# Fitting a minibinder to a Pseudomonas VOC family protein

An exposed strand poses a chemical problem: its backbone offers hydrogen bonds that water already satisfies, so a binder must replace that water while accommodating the surrounding side chains. The target here, a VOC family protein from Pseudomonas, presents such a strand amid helices and loops, with greasy, polar and charged groups close together.

Target sequence: MHLDHANIVTPDLDRTVRFFTDVLGFTTGPRPDFRVPGYWLYSAGRPVIHLTQATLTLPAGKMSPRIDHIAVRVADLDEWTALLGRLKSHNIEYQLNARNDGNDTQLWVALAAGVTIEIIVANETL

Starting binder, 87 residues: SDDEEEREKAREMIEEALEVLRENGYSEEKVEKAEKVLEKMVEEYGGKLRFQLRFDEDGKVSVSFFFNGAWSSEFRELFKELLEVLR

The two are predicted to dock like this:
Amino acid sequence: MHLDHANIVTPDLDRTVRFFTDVLGFTTGPRPDFRVPGYWLYSAGRPVIHLTQATLTLPAGKMSPRIDHIAVRVADLDEWTALLGRLKSHNIEYQLNARNDGNDTQLWVALAAGVTIEIIVANETL
Amino acid sequence: SDDEEEREKAREMIEEALEVLRENGYSEEKVEKAEKVLEKMVEEYGGKLRFQLRFDEDGKVSVSFFFNGAWSSEFRELFKELLEVLR
């Protein structure tokens, strides 16, 4: 069994797609015509992230989360350093978190309301 | 000035962080080590660094840093040192 894909419904499609392409290194590719704006994001030739523009009449500011976040792991210090450089060059604010009992450092980016991406690196790799 | 105000905020953040550590059973030796590391981190960013230490519901200490820039290699080393002190 393996994860086939994740579907992210985002109120900010442009910012979301650019984060995945320009910061995380995914590529856009073929997508069926669903008659809603969106992208399929490819890694290793497979469409593993599906983005769909949230269609709004804005509710009273409340979001019902379906998936709280997606997490991506970075394997080495060079990848981590390059990632931080791209976050800076795109002027993307982020939050670092670590626990005293944990082996990982987490990096959190809020791309839009209800759309959060976690990037993980092992503390041993830092 | 803005620089002086930022340095005061940083000092307050450090004091709050040290109080969290004392309330959660860290020895004074570890508190002093954490203070020195946090002071160096603040100096690295000219007092603009924002961070928080929290005691989570499961009794563990979490650290959060809020960034709008890149790490220096000096910050990375200090971050590692802080994690070791908190272990």

All structures and binding effects described here are computed predictions, not measurements. Each variant is compared with the parent sequence, meaning the best design so far. Residues belong to the binder unless marked as the target's.

## 1. Lys60 to Ala, Phe66 to Trp

Problem: Both sit on the binder's second strand, Lys60 against target Arg99 and Asp101, and Phe66 against target Gln95. What do Ala and Trp do here?

Solution: The modelled interaction gets stronger, and both edits are kept. Trp66 packs against target Gln95 and adds a hydrogen bond, which Phe's side chain cannot offer. Ala60 only grazes the target, and Phe67 loses contact with target Leu96. The added bond may help, as may removing a positive charge beside target Arg99, but neither edit is tested alone.

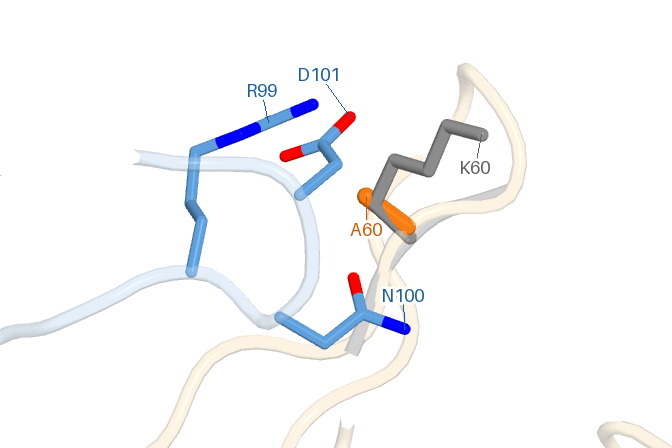
Lys60 to Ala near target Arg99, Asn100 and Asp101, with the old side chain gray, the new one orange and target residues blue. Each close-up shows one of several predicted models, with close polar atoms joined by dashes; only those that persist from model to model count as bonds in the text.

## 2. Ser64 to Thr, Phe79 to Tyr

Problem: Strand residue Ser64 hydrogen-bonds to target Gln95 and Asn97, while Phe79, in the third helix, rests on target Thr105 and Leu126. How does adding a methyl and a hydroxyl, respectively, affect the design?

Solution: This variant scores above the parent sequence and replaces it. Thr64 retains only the bond to target Asn97. Tyr79 preserves the ring's packing and hydrogen-bonds to target Thr105, plausibly suiting this partly polar patch. Leu83 also reaches target Asn123.

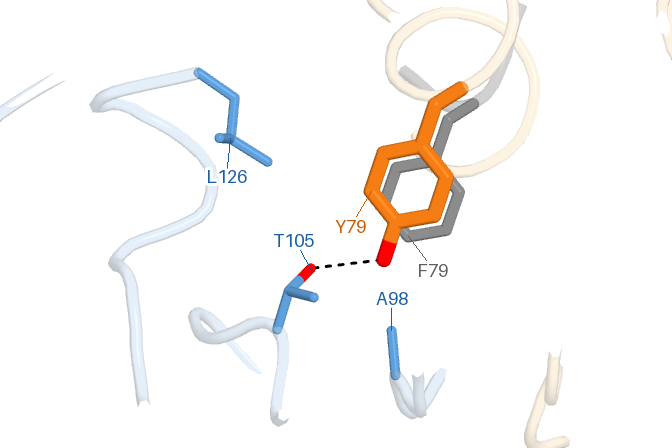
Phe79 to Tyr beside target Ala98, Thr105 and Leu126.

## 3. Tyr26 to Phe

Problem: Loop residue Tyr26 hydrogen-bonds to target Asn100. What happens without its hydroxyl?

Solution: The predicted interaction is essentially unchanged, so Tyr stays. Phe26 merely brushes target Asn100, while Phe67 gains packing on target Leu96 and Ala70 on target Leu84. The bond appears dispensable, or its loss is offset.

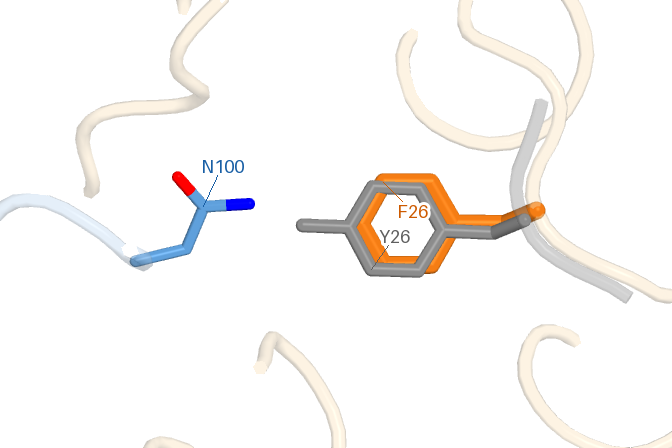
Tyr26 to Phe near target Asn100.

## 4. Phe65 to Trp, Trp66 to Gln

Problem: Phe65 pairs backbones with target Leu96 and packs against it; Trp66 lies on target Gln95. What follows from these neighbouring edits?

Solution: The modelled interaction gets weaker, and both are dropped. The new residues keep those contacts, but Phe67 loses its backbone bond and packing with target Tyr94, and Asn68 leaves target Glu93. This end of the strand pairing seems to loosen, through either edit or both.

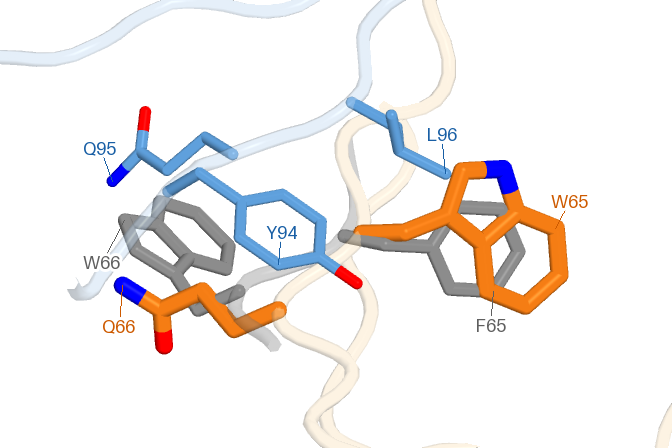
Phe65 to Trp and Trp66 to Gln along target Tyr94, Gln95 and Leu96.

## 5. Phe65 to Ala, Leu86 to Gln

Problem: Phe65 covers target Leu96, and Leu86, in the third helix, makes a backbone hydrogen bond to target Asn100. How do Ala and Gln fare?

Solution: The variant scores far below the parent sequence and is discarded. No reliable bound arrangement emerges, so its contacts cannot be read. Losing the ring's hydrophobic cover is a plausible cause, though Gln86 may contribute.

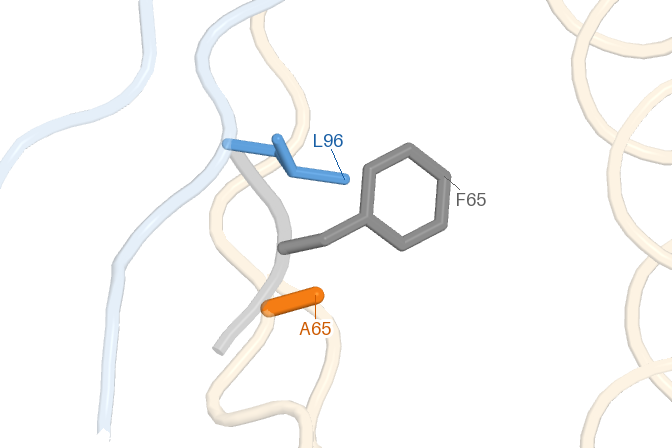
Phe65 to Ala opposite target Leu96.

## 6. Phe67 to Met

Problem: Strand residue Phe67 shares a backbone hydrogen bond with target Tyr94 and packs against it. What does a flexible chain do in place of the ring?

Solution: The modelled interaction gets stronger, and Met67 joins the parent sequence. It keeps both contacts and also reaches target Leu96, although Trp71 loses touch with target Leu126. Methionine can probably bend to fit this hydrophobic surface better than a rigid ring.

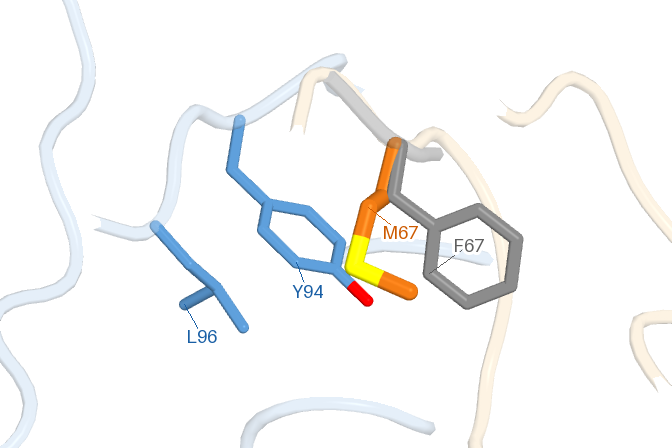
Phe67 to Met beside target Tyr94 and Leu96.

## 7. Tyr79 to Asn

Problem: Tyr79 hydrogen-bonds to target Thr105 and packs on it and target Leu126. How does a smaller polar residue compare?

Solution: Asn79 scores below the parent sequence, so Tyr remains. It hardly reaches target Leu126 and loses target Thr105. Lys80 also loses its bond to the target's Leu126 backbone, though Trp71 regains contact with that residue. Polarity apparently cannot replace the ring's reach and surface.

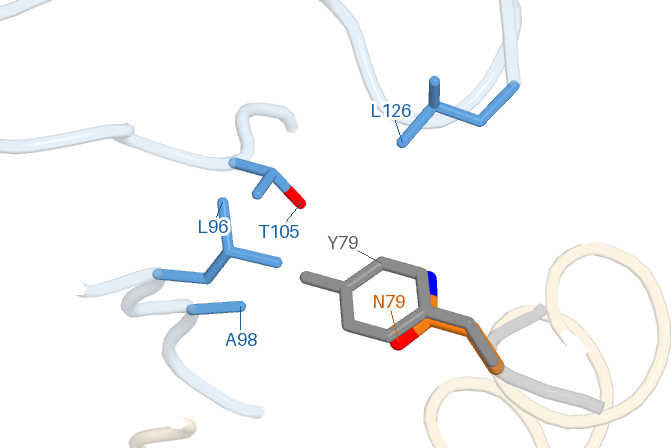
Tyr79 to Asn near target Leu96, Ala98, Thr105 and Leu126.

## 8. Arg54 to Asn, Thr64 to Ser

Problem: Arg54, on the first strand, grazes target Asn97. Thr64 hydrogen-bonds to that residue and, in the current model, packs on target Gln95. What does shortening both do?

Solution: The variant scores level with the parent sequence and is not adopted. Asn54 has no lasting target contact, Ser64 keeps the hydrogen bond, and Ser62 meets target Arg99. Threonine's methyl seems to add little, hinting that Tyr79 drove the gain in variant 2.

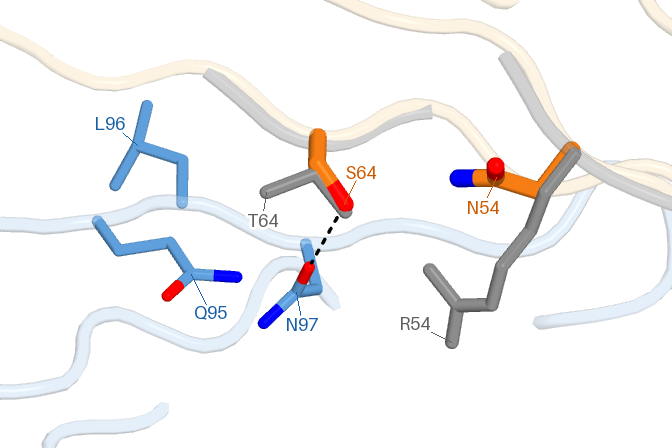
Thr64 to Ser and Arg54 to Asn near target Gln95, Leu96 and Asn97.

## 9. Met67 to Tyr, Leu86 to Phe

Problem: Met67 pairs with target Tyr94 and packs on it and target Leu96; Leu86's backbone bonds to target Asn100. What do two aromatic rings change?

Solution: The modelled interaction gets weaker, and neither is kept. Tyr67 scarcely meets target Tyr94, losing the backbone bond and packing. Phe86 trades its hydrogen bond for packing on target Arg99 and Asn100. A poor fit at 67 would agree with variant 6, but Phe86 could share responsibility.

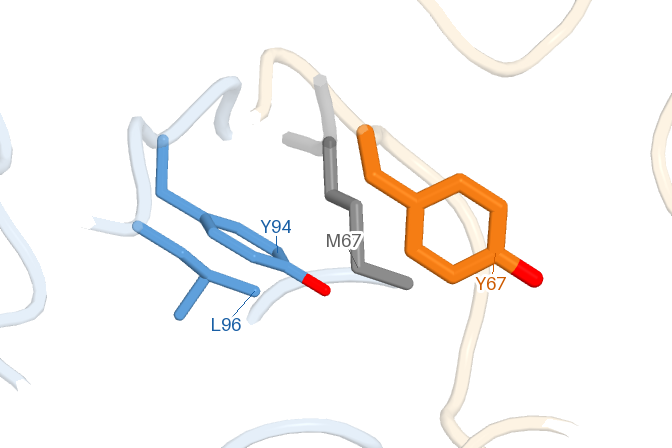
Met67 to Tyr beside target Tyr94 and Leu96.

## 10. Arg54 to Gln, Trp66 to Leu

Problem: Arg54 lightly touches target Asn97, while Trp66 packs against and hydrogen-bonds to target Gln95. What is the effect of Gln and Leu?

Solution: Predicted binding holds steady, and the parent sequence stays. Gln54 makes no consistent target contact, and Leu66 packs on target Glu93 instead. New hydrogen bonds, from Trp71 to target Tyr94 and Arg87 to the target's Gly102 backbone, may compensate. Trp66 therefore looks replaceable.

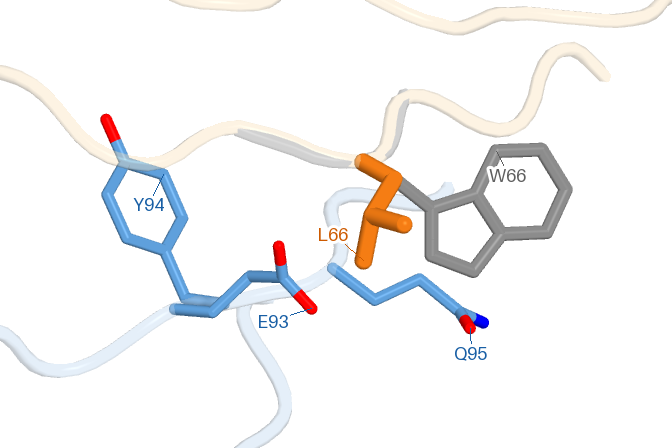
Trp66 to Leu near target Glu93, Tyr94 and Gln95.

## 11. Gly46 to Pro, Phe65 to Leu

Problem: Loop residue Gly46 has no persistent target contact, whereas Phe65 sits against target Leu96. How do Pro and Leu compare?

Solution: The variant scores about the same and is set aside. Pro46 stays off the target, and Leu65 preserves both backbone pairing and packing with target Leu96. A sizeable aliphatic side chain apparently serves as well as the ring.

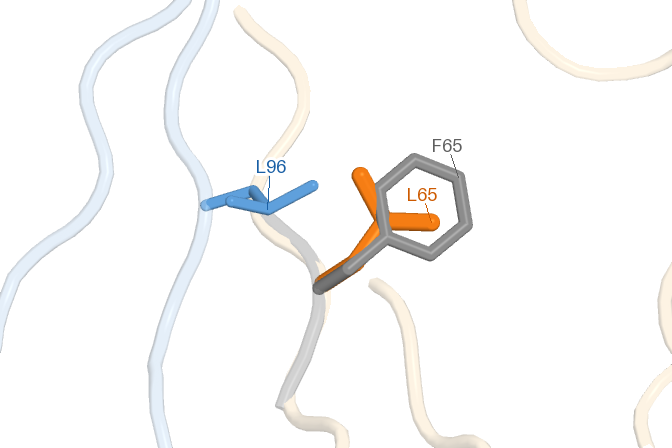
Phe65 to Leu opposite target Leu96.

## 12. Phe65 to Val, Lys80 to Asp

Problem: Phe65 packs on target Leu96. Lys80, in the third helix, lies against target Leu126, the chain's terminal residue, and hydrogen-bonds to its backbone. What results from Val and Asp?

Solution: The modelled interaction gets much weaker, so both are rejected. Val65 keeps the backbone bond without the packing, and Asp80 disengages. Tyr26 and Gly69 lose hydrogen bonds to the target, while Arg76 and Tyr79 form new ones, suggesting a shifted fit. Val may be too short, and Asp may be repelled by the target's terminal carboxylate; their effects cannot be separated.

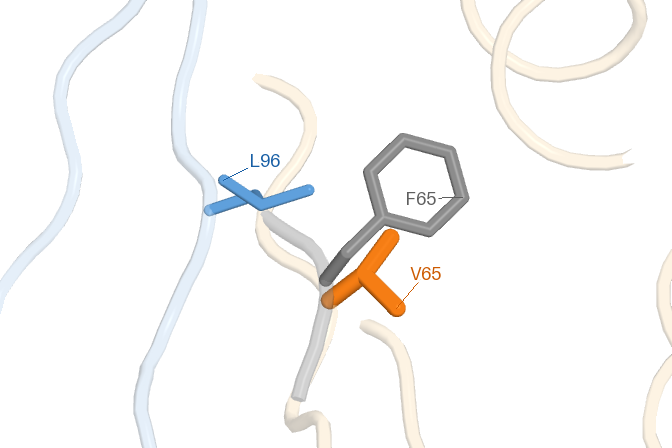
Phe65 to Val opposite target Leu96.

## 13. Val61 to Ile, Arg87 to Lys

Problem: Strand residue Val61 packs on target Asn100 and bonds to it through the backbone. Terminal Arg87 skims target Asn100, Gly102 and Asn103. Do these conservative edits matter?

Solution: The prediction hardly moves, and neither is retained. Ile61 reproduces valine's contacts, as expected when the backbone supplies the hydrogen bonds. Lys87 only brushes target Asn100.

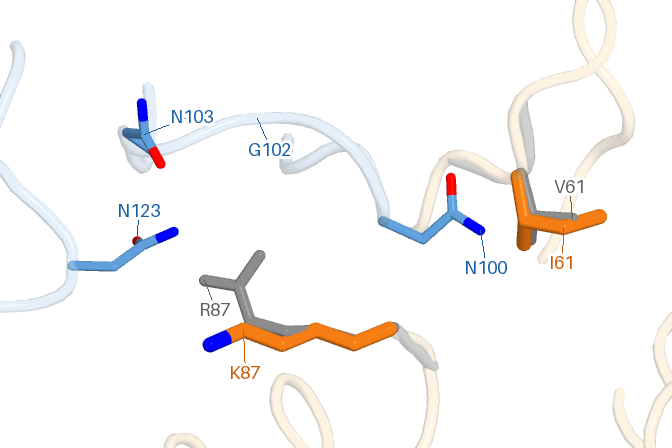
Val61 to Ile and Arg87 to Lys near target Asn100, Gly102, Asn103 and Asn123.

## 14. Asp2 to Glu, Arg87 to Lys

Problem: Asp2, in the first helix, has no steady target contact, and Arg87 skims the target's Asn100 loop. What do edits that preserve charge do here?

Solution: The variant scores alongside the parent sequence, which stands. Glu2 stays clear and Lys87 grazes target Asn100, suggesting that both positions are peripheral. Trp71 gains a hydrogen bond to target Tyr94 without evident benefit.

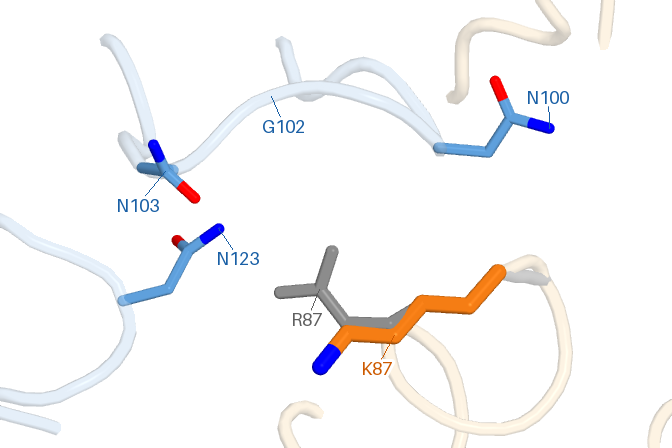
Arg87 to Lys near target Asn100, Gly102, Asn103 and Asn123.

## 15. Arg54 to Asn

Problem: Arg54 makes glancing contact with target Asn97. What does this edit do alone?

Solution: The modelled interaction stays much the same, and Arg remains. Asn54 loses the contact and Ser62 packs on target Arg99. This supports reading both edits in variant 8 as roughly neutral.

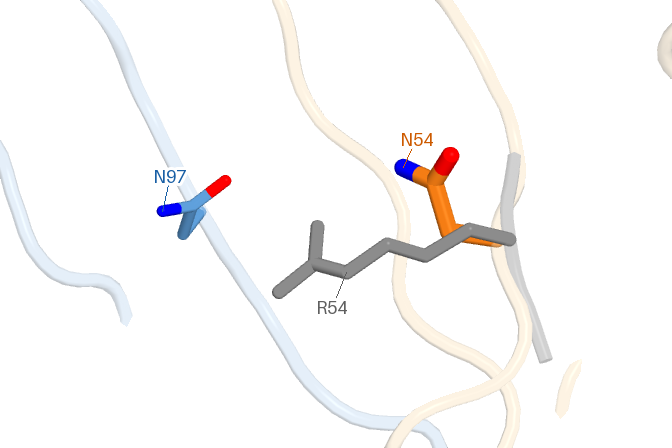
Arg54 to Asn near target Asn97.

## 16. Leu83 to Phe

Problem: Leu83, in the third helix, packs on target Asn123. How does a larger hydrophobic residue fare?

Solution: It scores on a par with the parent sequence and is not kept. Phe83 packs on target Ala98, Arg99 and Asn100 instead, while Val63 loses packing on target Ala98. The gains and losses probably cancel.

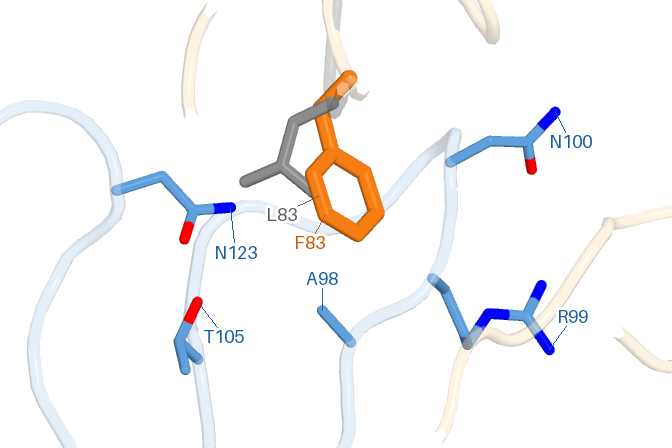
Leu83 to Phe among target Ala98, Arg99, Asn100, Thr105 and Asn123.

## 17. Leu86 to Ala

Problem: Leu86 hydrogen-bonds through its backbone to target Asn100. What does trimming its side chain do?

Solution: Predicted binding is about equal, so Leu stays. Ala86 keeps the bond, although Val63 loses packing on target Ala98. Leucine's bulk seems unnecessary, which points toward Ala65 in variant 5 without clearing Gln86.

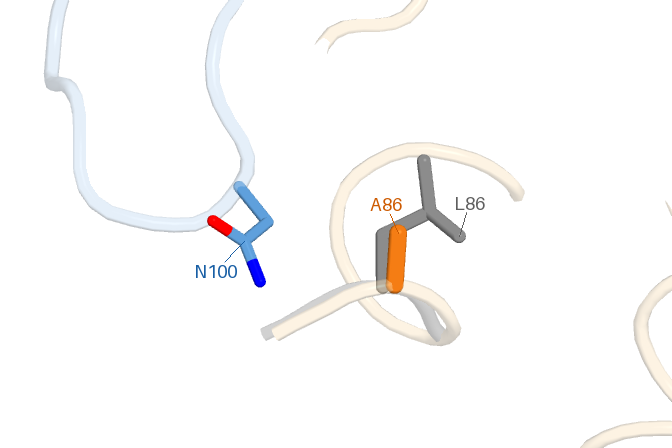
Leu86 to Ala near target Asn100.

## 18. Phe65 to Trp, Asn68 to Ala

Problem: Phe65 pairs with and packs on target Leu96, and loop residue Asn68 rests on target Glu93. How does this combination perform?

Solution: The modelled interaction is comparable, leaving the parent sequence in place. Both new residues preserve those contacts; Ala70 also reaches target Leu84, and Trp71 bonds to target Tyr94. Trp65 is tolerated here, making Gln66 the likelier liability in variant 4, although the surrounding sequence differs.

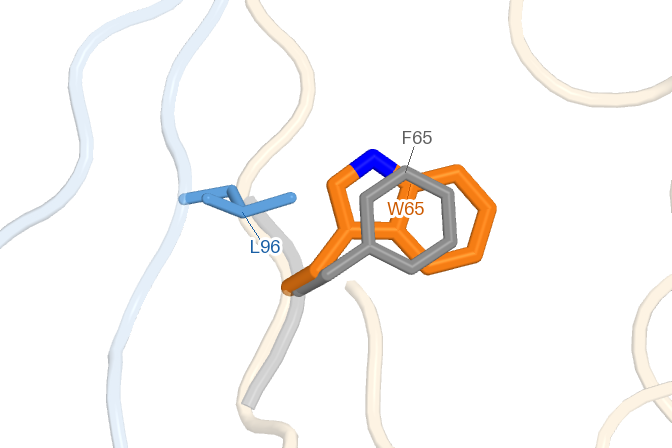
Phe65 to Trp opposite target Leu96.

## What the target wants

The best design comes from variant 6 and carries Lys60 to Ala, Ser64 to Thr, Phe66 to Trp, Phe67 to Met and Phe79 to Tyr. It scores far above the start, with a confidently predicted interface.

Final sequence: SDDEEEREKAREMIEEALEVLRENGYSEEKVEKAEKVLEKMVEEYGGKLRFQLRFDEDGAVSVTFWMNGAWSSEFRELYKELLEVLR

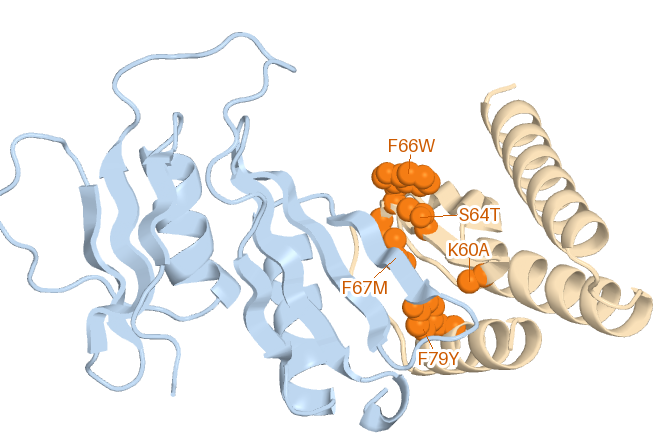
The final complex, with the target pale blue, the binder pale orange and side chains that differ from the start as orange spheres.

The predictions favor a binder strand whose residues 61, 63, 65 and 67 pair backbones with target Asn100, Ala98, Leu96 and Tyr94. Position 65 suits a substantial hydrophobic residue (Phe, Leu or Trp), and 67 suits flexible Met. Ser or Thr at 64 supplies a hydroxyl for target Asn97, while 66 accepts Trp or Leu.

Beside the strand, the predictions favor Tyr79, combining packing with a hydrogen bond to target Thr105. Lys80 engages target Leu126, Trp71 covers target Trp80, Leu84 and Leu96, and Asp56 and Asp58 form salt bridges with target Arg99, though none of these four is edited alone. Positions 54 and 87 appear forgiving.

The clearest edit to avoid is Asn at 79. Ala or Val at 65, Gln at 66, Tyr at 67, Asp at 80 and Gln or Phe at 86 also warrant caution, though each appears only in paired edits that weaken the modelled interaction.